Q: The target is a DUF3846 domain-containing protein from Flavobacteriales: MIARVKIDGNYLETLDSEGRKIARTYCKAMLLGNSSKIVIVQDGNYIEVLDQDLKKIARKFLKIDRFLGASGDTFSVQSGNYAETYNMECKQISRNYSK

The starting antibody Fv, numbered sequentially along each chain, is: VH: QVQLVQSGAEVKKPGASVKVSCKVSGYSITDSVIHWVRQAPGKGLEWMGGFDSKDGEAIYAQKFQGRVTMTEDTSTDTAYMELSSLRSEDTAVYYCATLGDIVVTSPDYVPWGQGTLVTVSS VL: QSVVTQPPSVSAAPGQKVTISCSGSSSKFRDWLFSWYQQLPGTAPKLLIYDDDDRPSGIPDRFSGSKSGTSATLGITGLQTGDEADYYCGTVSRYTPYVVFGGGTKLTVL

Predicted complex (target, then binder):
């Protein structure tokens, strides 16, 4: 389980609750956030979901206004007047009006 | 299972238009950008354009600008490509596909349609 | 008008290795994402490699991808007669859904 994500130059690291490194990978994409299960990065207008080993799970062209957070195996973004929640395969699972 | 299922083959005369459909099943059409790619007999893949259903916007390859219209109907999860002023050079198999998007755990989520043969002959 | 260029054909014997190049004409391709597609006769293309060097599930590790600057390379080891196909590189912008395909490479397994 991911307790923390660390940026070290162009490298991304996942750490456990004891501060031990789970994984480290070269990553030029911008870190948006994480949950205990997934890491979310932004690469241009693509959103990319990584597991705790920093392996790619999914990558989706998805223009967002801002990142709202991640929880479990989901993440949420603001897109226009809507808050949208996606699963770890980047499929939308809910959408709520939120101006 | 995610699938892109296209409408059947068409035979058209020069000067006519054709509208090919691409029905998405297994997920919402708003979950991807649908691209249109054609392939003339014995030739390579040629990108025509893509439609981002979240934005309601199309981007077209310069070669097809002015002759192609790409639309979607989110209520039926169906994408459409219409090509006008057909010429014999437009004879090709037309594919819809999701390009650039990836689902590593489910590679079937980045599918190509089966293709639609459009034949333009006098 | 930016293009990517592939050799029209390559060939090798069963069990051998082959590489297929995809050379970009513009410096902008340094920041684009490369994919490789296999097209067997009479079928739709199938994704082999995405994000320059990653394989989707179900693609054997004898298929590999790499990128250097504006050029990408598909490697195929342990060639089988079933690998005879057309191979296309495709590249996408990181910022718009704009796509460029190479002209395709016919692989013959002798």
């Amino acid at each position: 389980m991911i307790a923390r994500v660390k940026i070290d130059g162009n490298y991304l690291e996942t750490l456990d609750s004891e501060g031990r490194k789970i994984a480290r990978t070269y990553c030029k994409a911008m870190l948006l956030g994480n949950s205990s299960k997934i890491v979310i990065v932004q690469d241009g207008n693509y959103i990319e979901v990584l597991d705790q080993d920093l392996k790619k799970i999914a990558r989706k062209f998805l223009k967002i206004d801002r990142f709202l957070g991640a929880s479990g195996d989901t993440f949420s973004v603001q897109s226009g007047n809507y808050a949208e929640t996606y699963n770890m395969e980047c499929k939308q699972i809910s959408r709520n009006y939120s101006k | 299972q995610v699938q892109l299922v296209q409408s059947g083959a068409e035979v058209k005369k020069p000067g006519a238009s054709v509208k090919v459909s691409c029905k998405v099943s297994g997920y919402s059409i708003t979950d991807s950008v649908i691209h249109w790619v054609r392939q003339a007999p014995g030739k390579g893949l040629e990108w025509m354009g893509g439609f981002d259903s979240k934005d309601g916007e199309a981007i077209y390859a310069q070669k097809f600008q002015g002759r192609v219209t790409m639309t979607e109907d989110t209520s039926t999860d169906t994408a459409y490509m219409e090509l006008s002023s057909l010429r014999s050079e437009d004879t090709a198999v037309y594919y819809c596909a999701t390009l650039g998007d990836i689902v590593v755990t489910s590679p079937d989520y980045v599918p190509w349609g089966q293709g639609t043969l459009v034949t333009v002959s006098s | 008008q930016s293009v990517v260029t592939q050799p029209p054909s390559v060939s090798a014997a069963p069990g051998q290795k082959v590489t297929i190049s995809c050379s970009g004409s513009s410096s902008k391709f340094r920041d684009w994402l490369f994919s490789w597609y296999q097209q067997l006769p009479g079928t739709a293309p199938k994704l082999l490699i995405y994000d320059d060097d990653d394989r989707p599930s179900g693609i054997p590790d004898r298929f590999s991808g790499s990128k250097s600057g504006t050029s990408a390379t598909l490697g195929i080891t342990g060639l089988q007669t079933g690998d005879e196909a057309d191979y296309y590189c495709g590249t996408v912008s990181r910022y718009t859904p704009y796509v460029v395909f190479g002209g395709g490479t016919k692989l013959t397994v002798l």

All structures and outcomes here are a model's predictions, plausible but not verified by measurement.

What comes of three light-chain replacements, S to I at position 93, R to W at position 94 and T to M at position 96?

A: Predicted affinity falls. In the parent, light-chain R94 forms a salt bridge with target D43, which tryptophan cannot do. That may contribute, but the design has no reliable pose and the replacements cannot be judged separately.

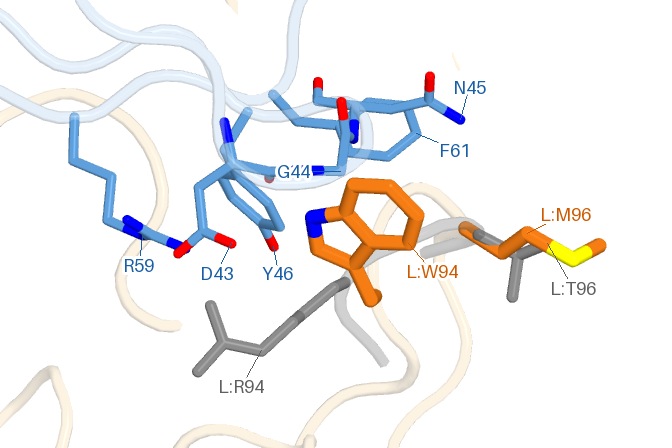
Light-chain R to W at position 94 and T to M at position 96 on the parent's pose, old side chains gray, new orange, and target residues, including D43 and F61, blue. These views use one predicted model apiece and draw its polar contacts as dashes; the discussion ignores those that don't recur across predictions.

Q: What about light-chain D to R at position 51?

A: Predicted binding is reduced. The aspartate pairs with target K56 and R59, although it also lies near target E48. The model cannot place this design with confidence, but arginine probably repels the two positive residues.

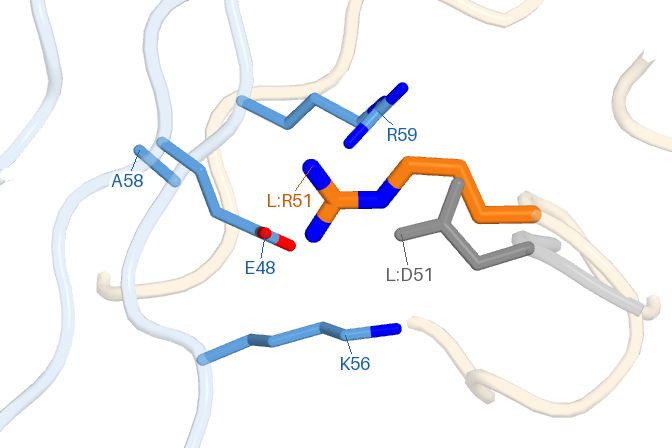
Light-chain D to R at position 51, overlaid on the parent's pose near target E48, K56 and R59.

Q: And heavy-chain D to Y at position 52?

A: Predicted affinity rises sharply, and this design becomes the parent. Aspartate only grazes target F61 and K63, whereas tyrosine packs against both and hydrogen-bonds to the K63 backbone. The ring appears to fill space that the short acid leaves open.

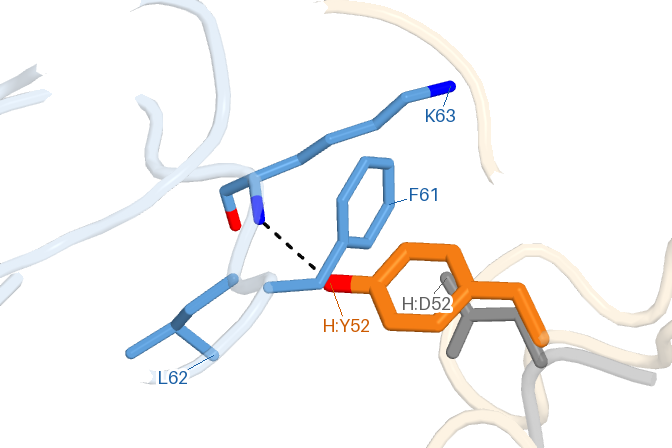
Heavy-chain D to Y at position 52, with target F61, L62 and K63.

Q: What about heavy-chain Y to I at position 52 and D to Y at position 101, with light-chain S to I at position 93?

A: Predicted binding is greatly reduced. No dependable pose emerges, so the cause is uncertain. The design gives up both the heavy-chain Y52 ring and heavy-chain D101, which rests against target K60 and hydrogen-bonds to the target F61 backbone.

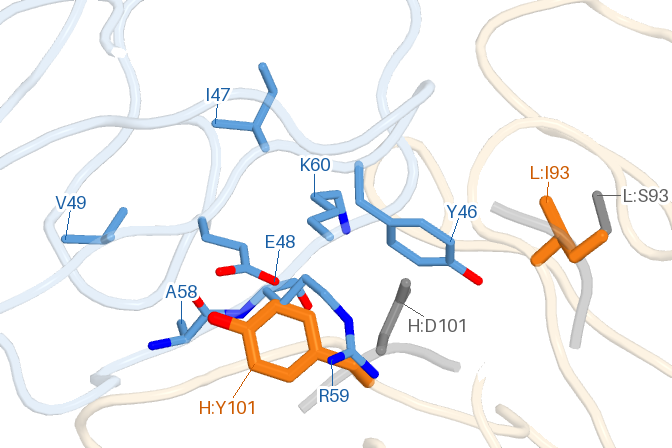
Heavy-chain D to Y at position 101 and light-chain S to I at position 93, on the parent's pose near target Y46, R59 and K60.

Q: How does heavy-chain G to E at position 100 fare?

A: Predicted affinity falls. Glutamate lies against target Y46, but glycine's backbone hydrogen bond to target R59 disappears. Added packing, here and from the light chain, apparently fails to offset that loss or the cost of enclosing a charge.

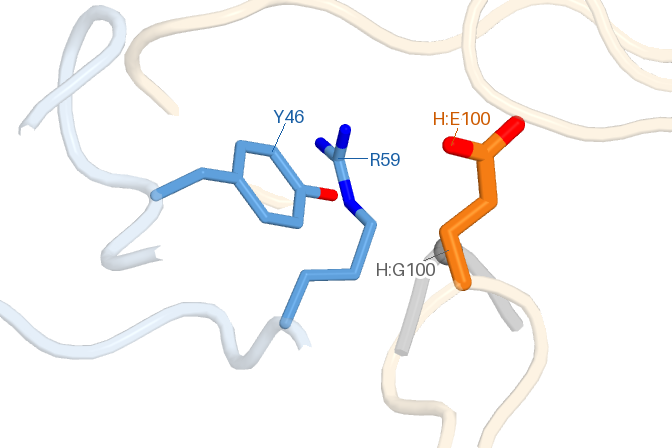
Heavy-chain G to E at position 100, with target Y46 and R59.

Q: And heavy-chain S to D at position 32?

A: Predicted binding is essentially unchanged, so the parent stays. Serine's faint contact with target K60 becomes a salt bridge, but heavy-chain D31 loses its backbone hydrogen bond to that lysine. The two effects may cancel.

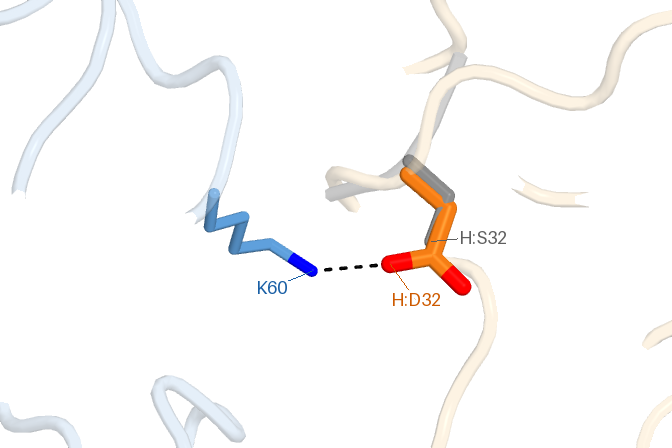
Heavy-chain S to D at position 32, with target K60.

Q: What follows from heavy-chain D to N at position 101 and I to M at position 102, plus light-chain S to T at position 93?

A: This design has reduced predicted binding. The replaced residues keep their contacts, and methionine adds packing against target R59. Removing a negative charge beside target K60 may matter, as may lost contacts from heavy-chain D31 to target Y86 and heavy-chain T105 to target E89.

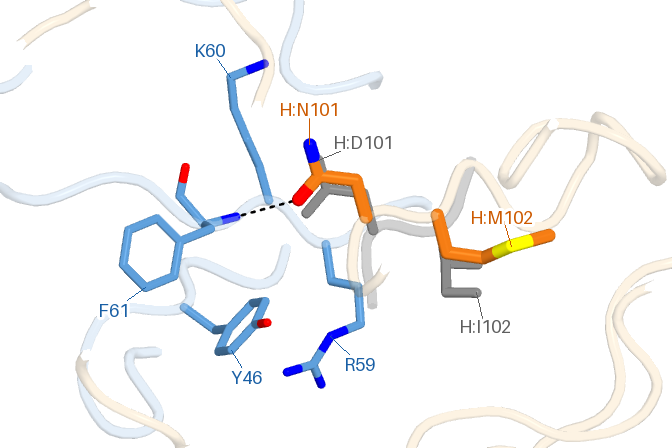
Heavy-chain D to N at position 101 and I to M at position 102, with target R59, K60 and F61.

Q: What about heavy-chain G to N at position 100, with light-chain R to K at position 94 and P to I at position 97?

A: Predicted binding is improved, and all three carry forward. Asparagine keeps the backbone bond to target R59, hydrogen-bonds to target Y46 and nestles against Y46 and F61. Lysine preserves the bridge to target D43, and isoleucine the contact with target F61. Heavy-chain D101 also gains a salt bridge to target K60. No single replacement can take the credit.

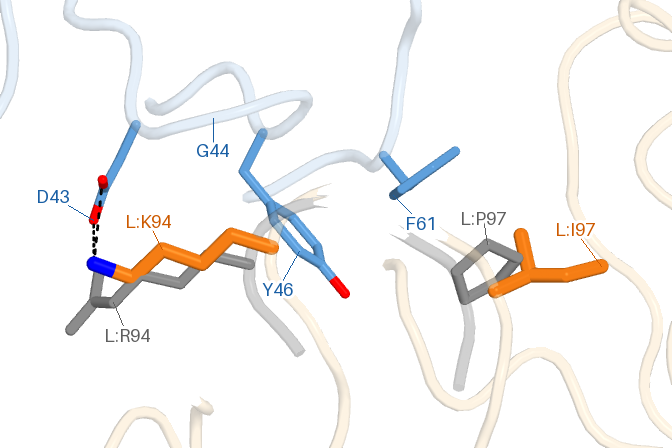
Light-chain R to K at position 94 and P to I at position 97, with target D43 and F61.

Q: And heavy-chain P to S at position 107?

A: Predicted affinity falls. Neither residue holds a lasting contact with the target, yet heavy-chain N100 loses its hydrogen bond to target Y46 and its packing with target F61. Proline may act indirectly by shaping the CDR-H3 loop.

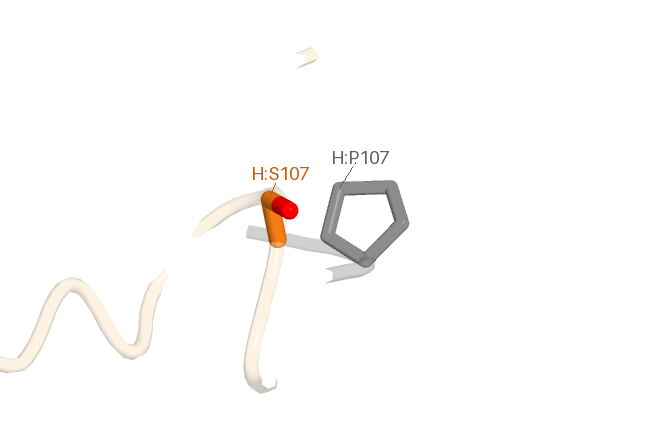
Heavy-chain P to S at position 107, with no target residue near enough to draw.

Q: What happens with heavy-chain D to T at position 101, plus light-chain V to L at position 92 and T to S at position 96?

A: There is a steep fall in predicted affinity. The antibody sits differently, and heavy-chain position 101 no longer engages target K60 and F61. Losing that aspartate is a plausible cause, since the two light-chain residues touch the target only lightly in the parent.

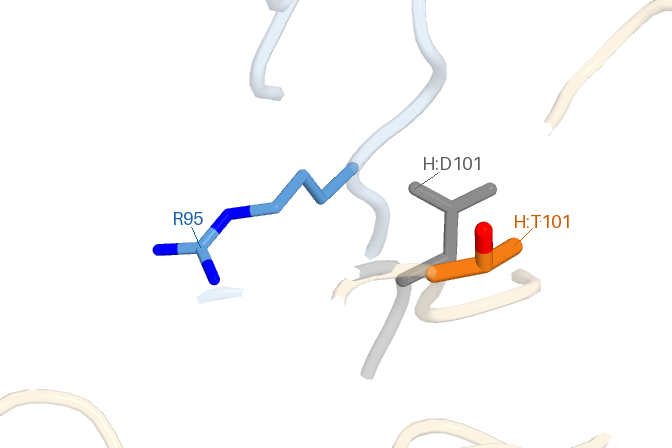
Heavy-chain D to T at position 101 near target R95, with the parent overlaid on the new pose.

Q: What about heavy-chain N to V at position 100, with light-chain D to Q at position 51 and Y to D at position 95?

A: Predicted binding is reduced. Valine lacks asparagine's hydrogen bond to target Y46 and its contact with target F61. Glutamine trades salt bridges with target K56 and R59 for a hydrogen bond to target E48, and tyrosine's packing against target G44 goes. Any of these could contribute.

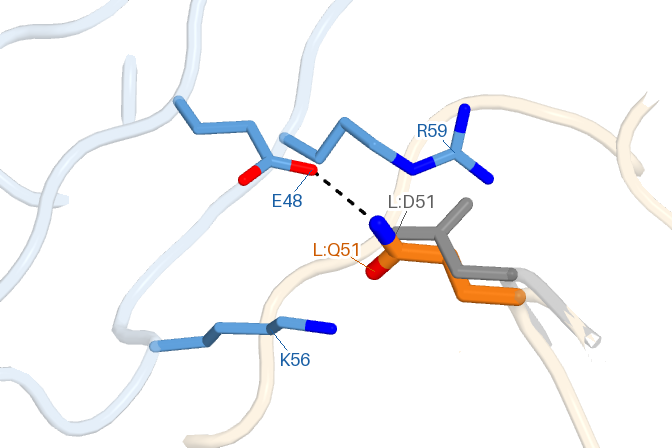
Light-chain D to Q at position 51, with target E48, K56 and R59.

Q: And heavy-chain A to T at position 58, with light-chain V to L at position 92 and Y to T at position 95?

A: Predicted affinity rises, making this the parent. The contacts do not clearly explain why. Heavy-chain T58 has no stable target contact, light-chain L92 only brushes target Y46 and R59, and light-chain T95 keeps just the backbone bond to target N45. A new salt bridge from heavy-chain E57 to target K63 may help.

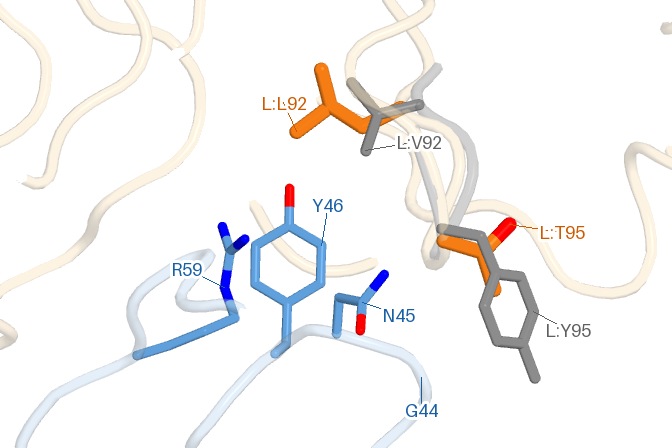
Light-chain Y to T at position 95 and V to L at position 92, with target G44, N45, Y46 and R59.

Q: What about heavy-chain Y to D at position 52 and N to G at position 100, with light-chain K to R at position 94?

A: Restoring these starting residues greatly reduces predicted binding. Both heavy-chain positions lose their packing and hydrogen bonds around target Y46, F61 and K63. Arginine still pairs with target D43, so the heavy-chain losses are the likelier cause.

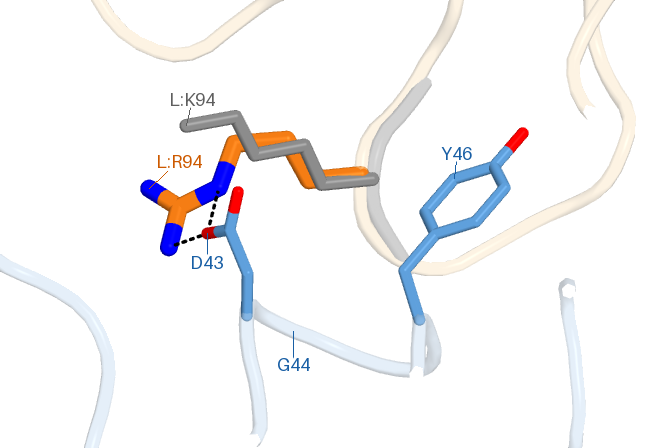
Light-chain K to R at position 94, with target D43, G44 and Y46.

Q: How does heavy-chain Y to R at position 52 fare?

A: Predicted affinity falls. Arginine still lies against target F61 and K63 but misses the hydrogen bond to the K63 backbone, while heavy-chain V33 and K54 lose packing with target F61 and L62, respectively. Reach alone seems insufficient here.

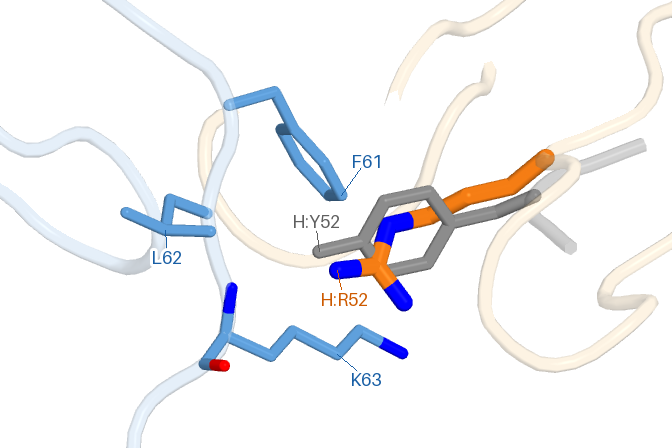
Heavy-chain Y to R at position 52, with target F61, L62 and K63.

Q: What comes of heavy-chain D to T at position 31 and T to L at position 105, plus light-chain D to N at position 51?

A: Predicted binding is much reduced. The pose changes, with light-chain N51 now hydrogen-bonding to target Q92 and R95. The two aspartates, which pair with target K60, K56 and R59 in the parent, probably help orient the antibody.

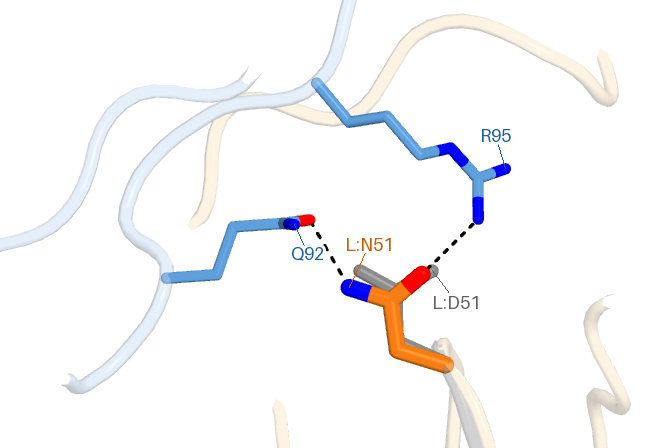
Light-chain D to N at position 51 near target Q92 and R95, with the parent overlaid on the new pose.

Q: And heavy-chain D to K at position 31, E to Q at position 57 and N to F at position 100?

A: Predicted affinity falls a long way. Lysine exchanges a salt bridge with target K60 for one with target E84 and approaches the like-charged target R95. Glutamine loses the bridge to target K63, and phenylalanine the hydrogen bond to target Y46. These costs may add up.

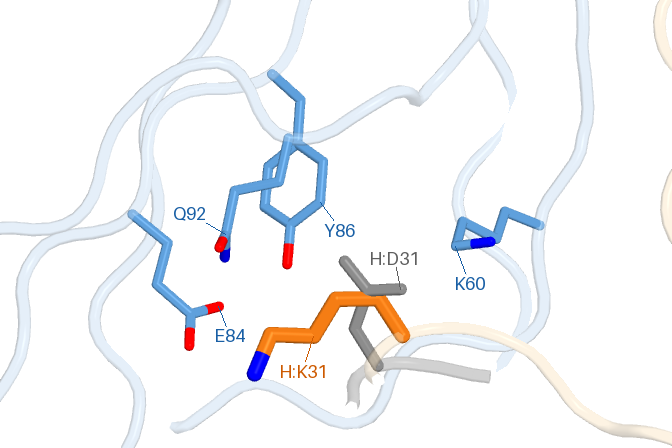
Heavy-chain D to K at position 31, with target K60, E84, Y86 and Q92.

Q: What about light-chain I to G at position 97?

A: This one replacement sharply reduces predicted binding. Isoleucine packs against target F61, which glycine hardly reaches. Heavy-chain D31 and D55 also lose their respective salt bridges to target K60 and K63, suggesting that this hydrophobic contact steadies the wider interface.

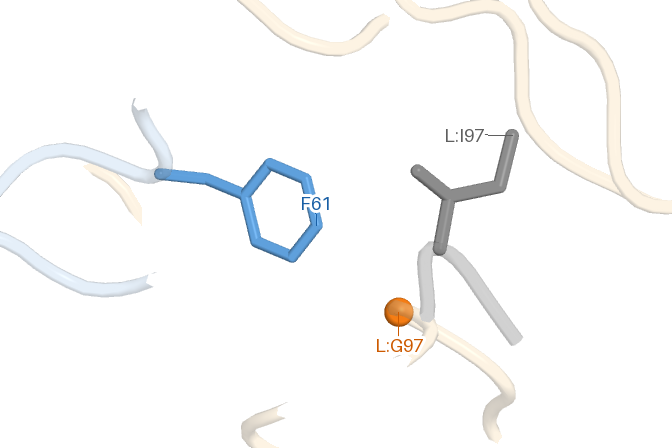
Light-chain I to G at position 97, with target F61.

Q: Which design is best overall?

A: The current parent, whose predicted affinity is far above the start and whose interface is confidently modelled. It carries heavy-chain Y52, T58 and N100 and light-chain L92, K94, T95 and I97: VH: QVQLVQSGAEVKKPGASVKVSCKVSGYSITDSVIHWVRQAPGKGLEWMGGFYSKDGETIYAQKFQGRVTMTEDTSTDTAYMELSSLRSEDTAVYYCATLNDIVVTSPDYVPWGQGTLVTVSS VL: QSVVTQPPSVSAAPGQKVTISCSGSSSKFRDWLFSWYQQLPGTAPKLLIYDDDDRPSGIPDRFSGSKSGTSATLGITGLQTGDEADYYCGTLSKTTIYVVFGGGTKLTVL

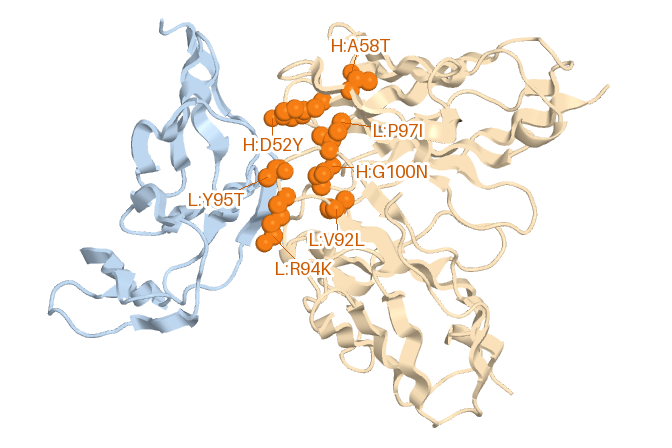
The final complex, target pale blue and antibody pale orange, with side chains that differ from the start as orange spheres.

Q: What does this target want from a binder?

A: The predictions favor close packing around target F61 and Y46. The clearest evidence supports tyrosine at heavy-chain position 52, which both packs and hydrogen-bonds, and a nonpolar side chain such as isoleucine at light-chain position 97. Neutral, polar asparagine seems to suit heavy-chain position 100, though it is never introduced alone. Heavy-chain P107 probably supports that loop, whose I102 and V104 bond backbone to backbone with target R59 and I57.

Around this core they favor complementary charges: heavy-chain D31 and D101 for target K60, heavy-chain D55 and E57 for target K63, light-chain D51 for target K56 and R59, and lysine or arginine at light-chain position 94 for target D43. Much of that rests on modelled contacts and combined replacements. They disfavor neutralizing or reversing those charges, glutamate at heavy-chain position 100, serine at heavy-chain position 107, and stripping away the side chains that enclose target F61.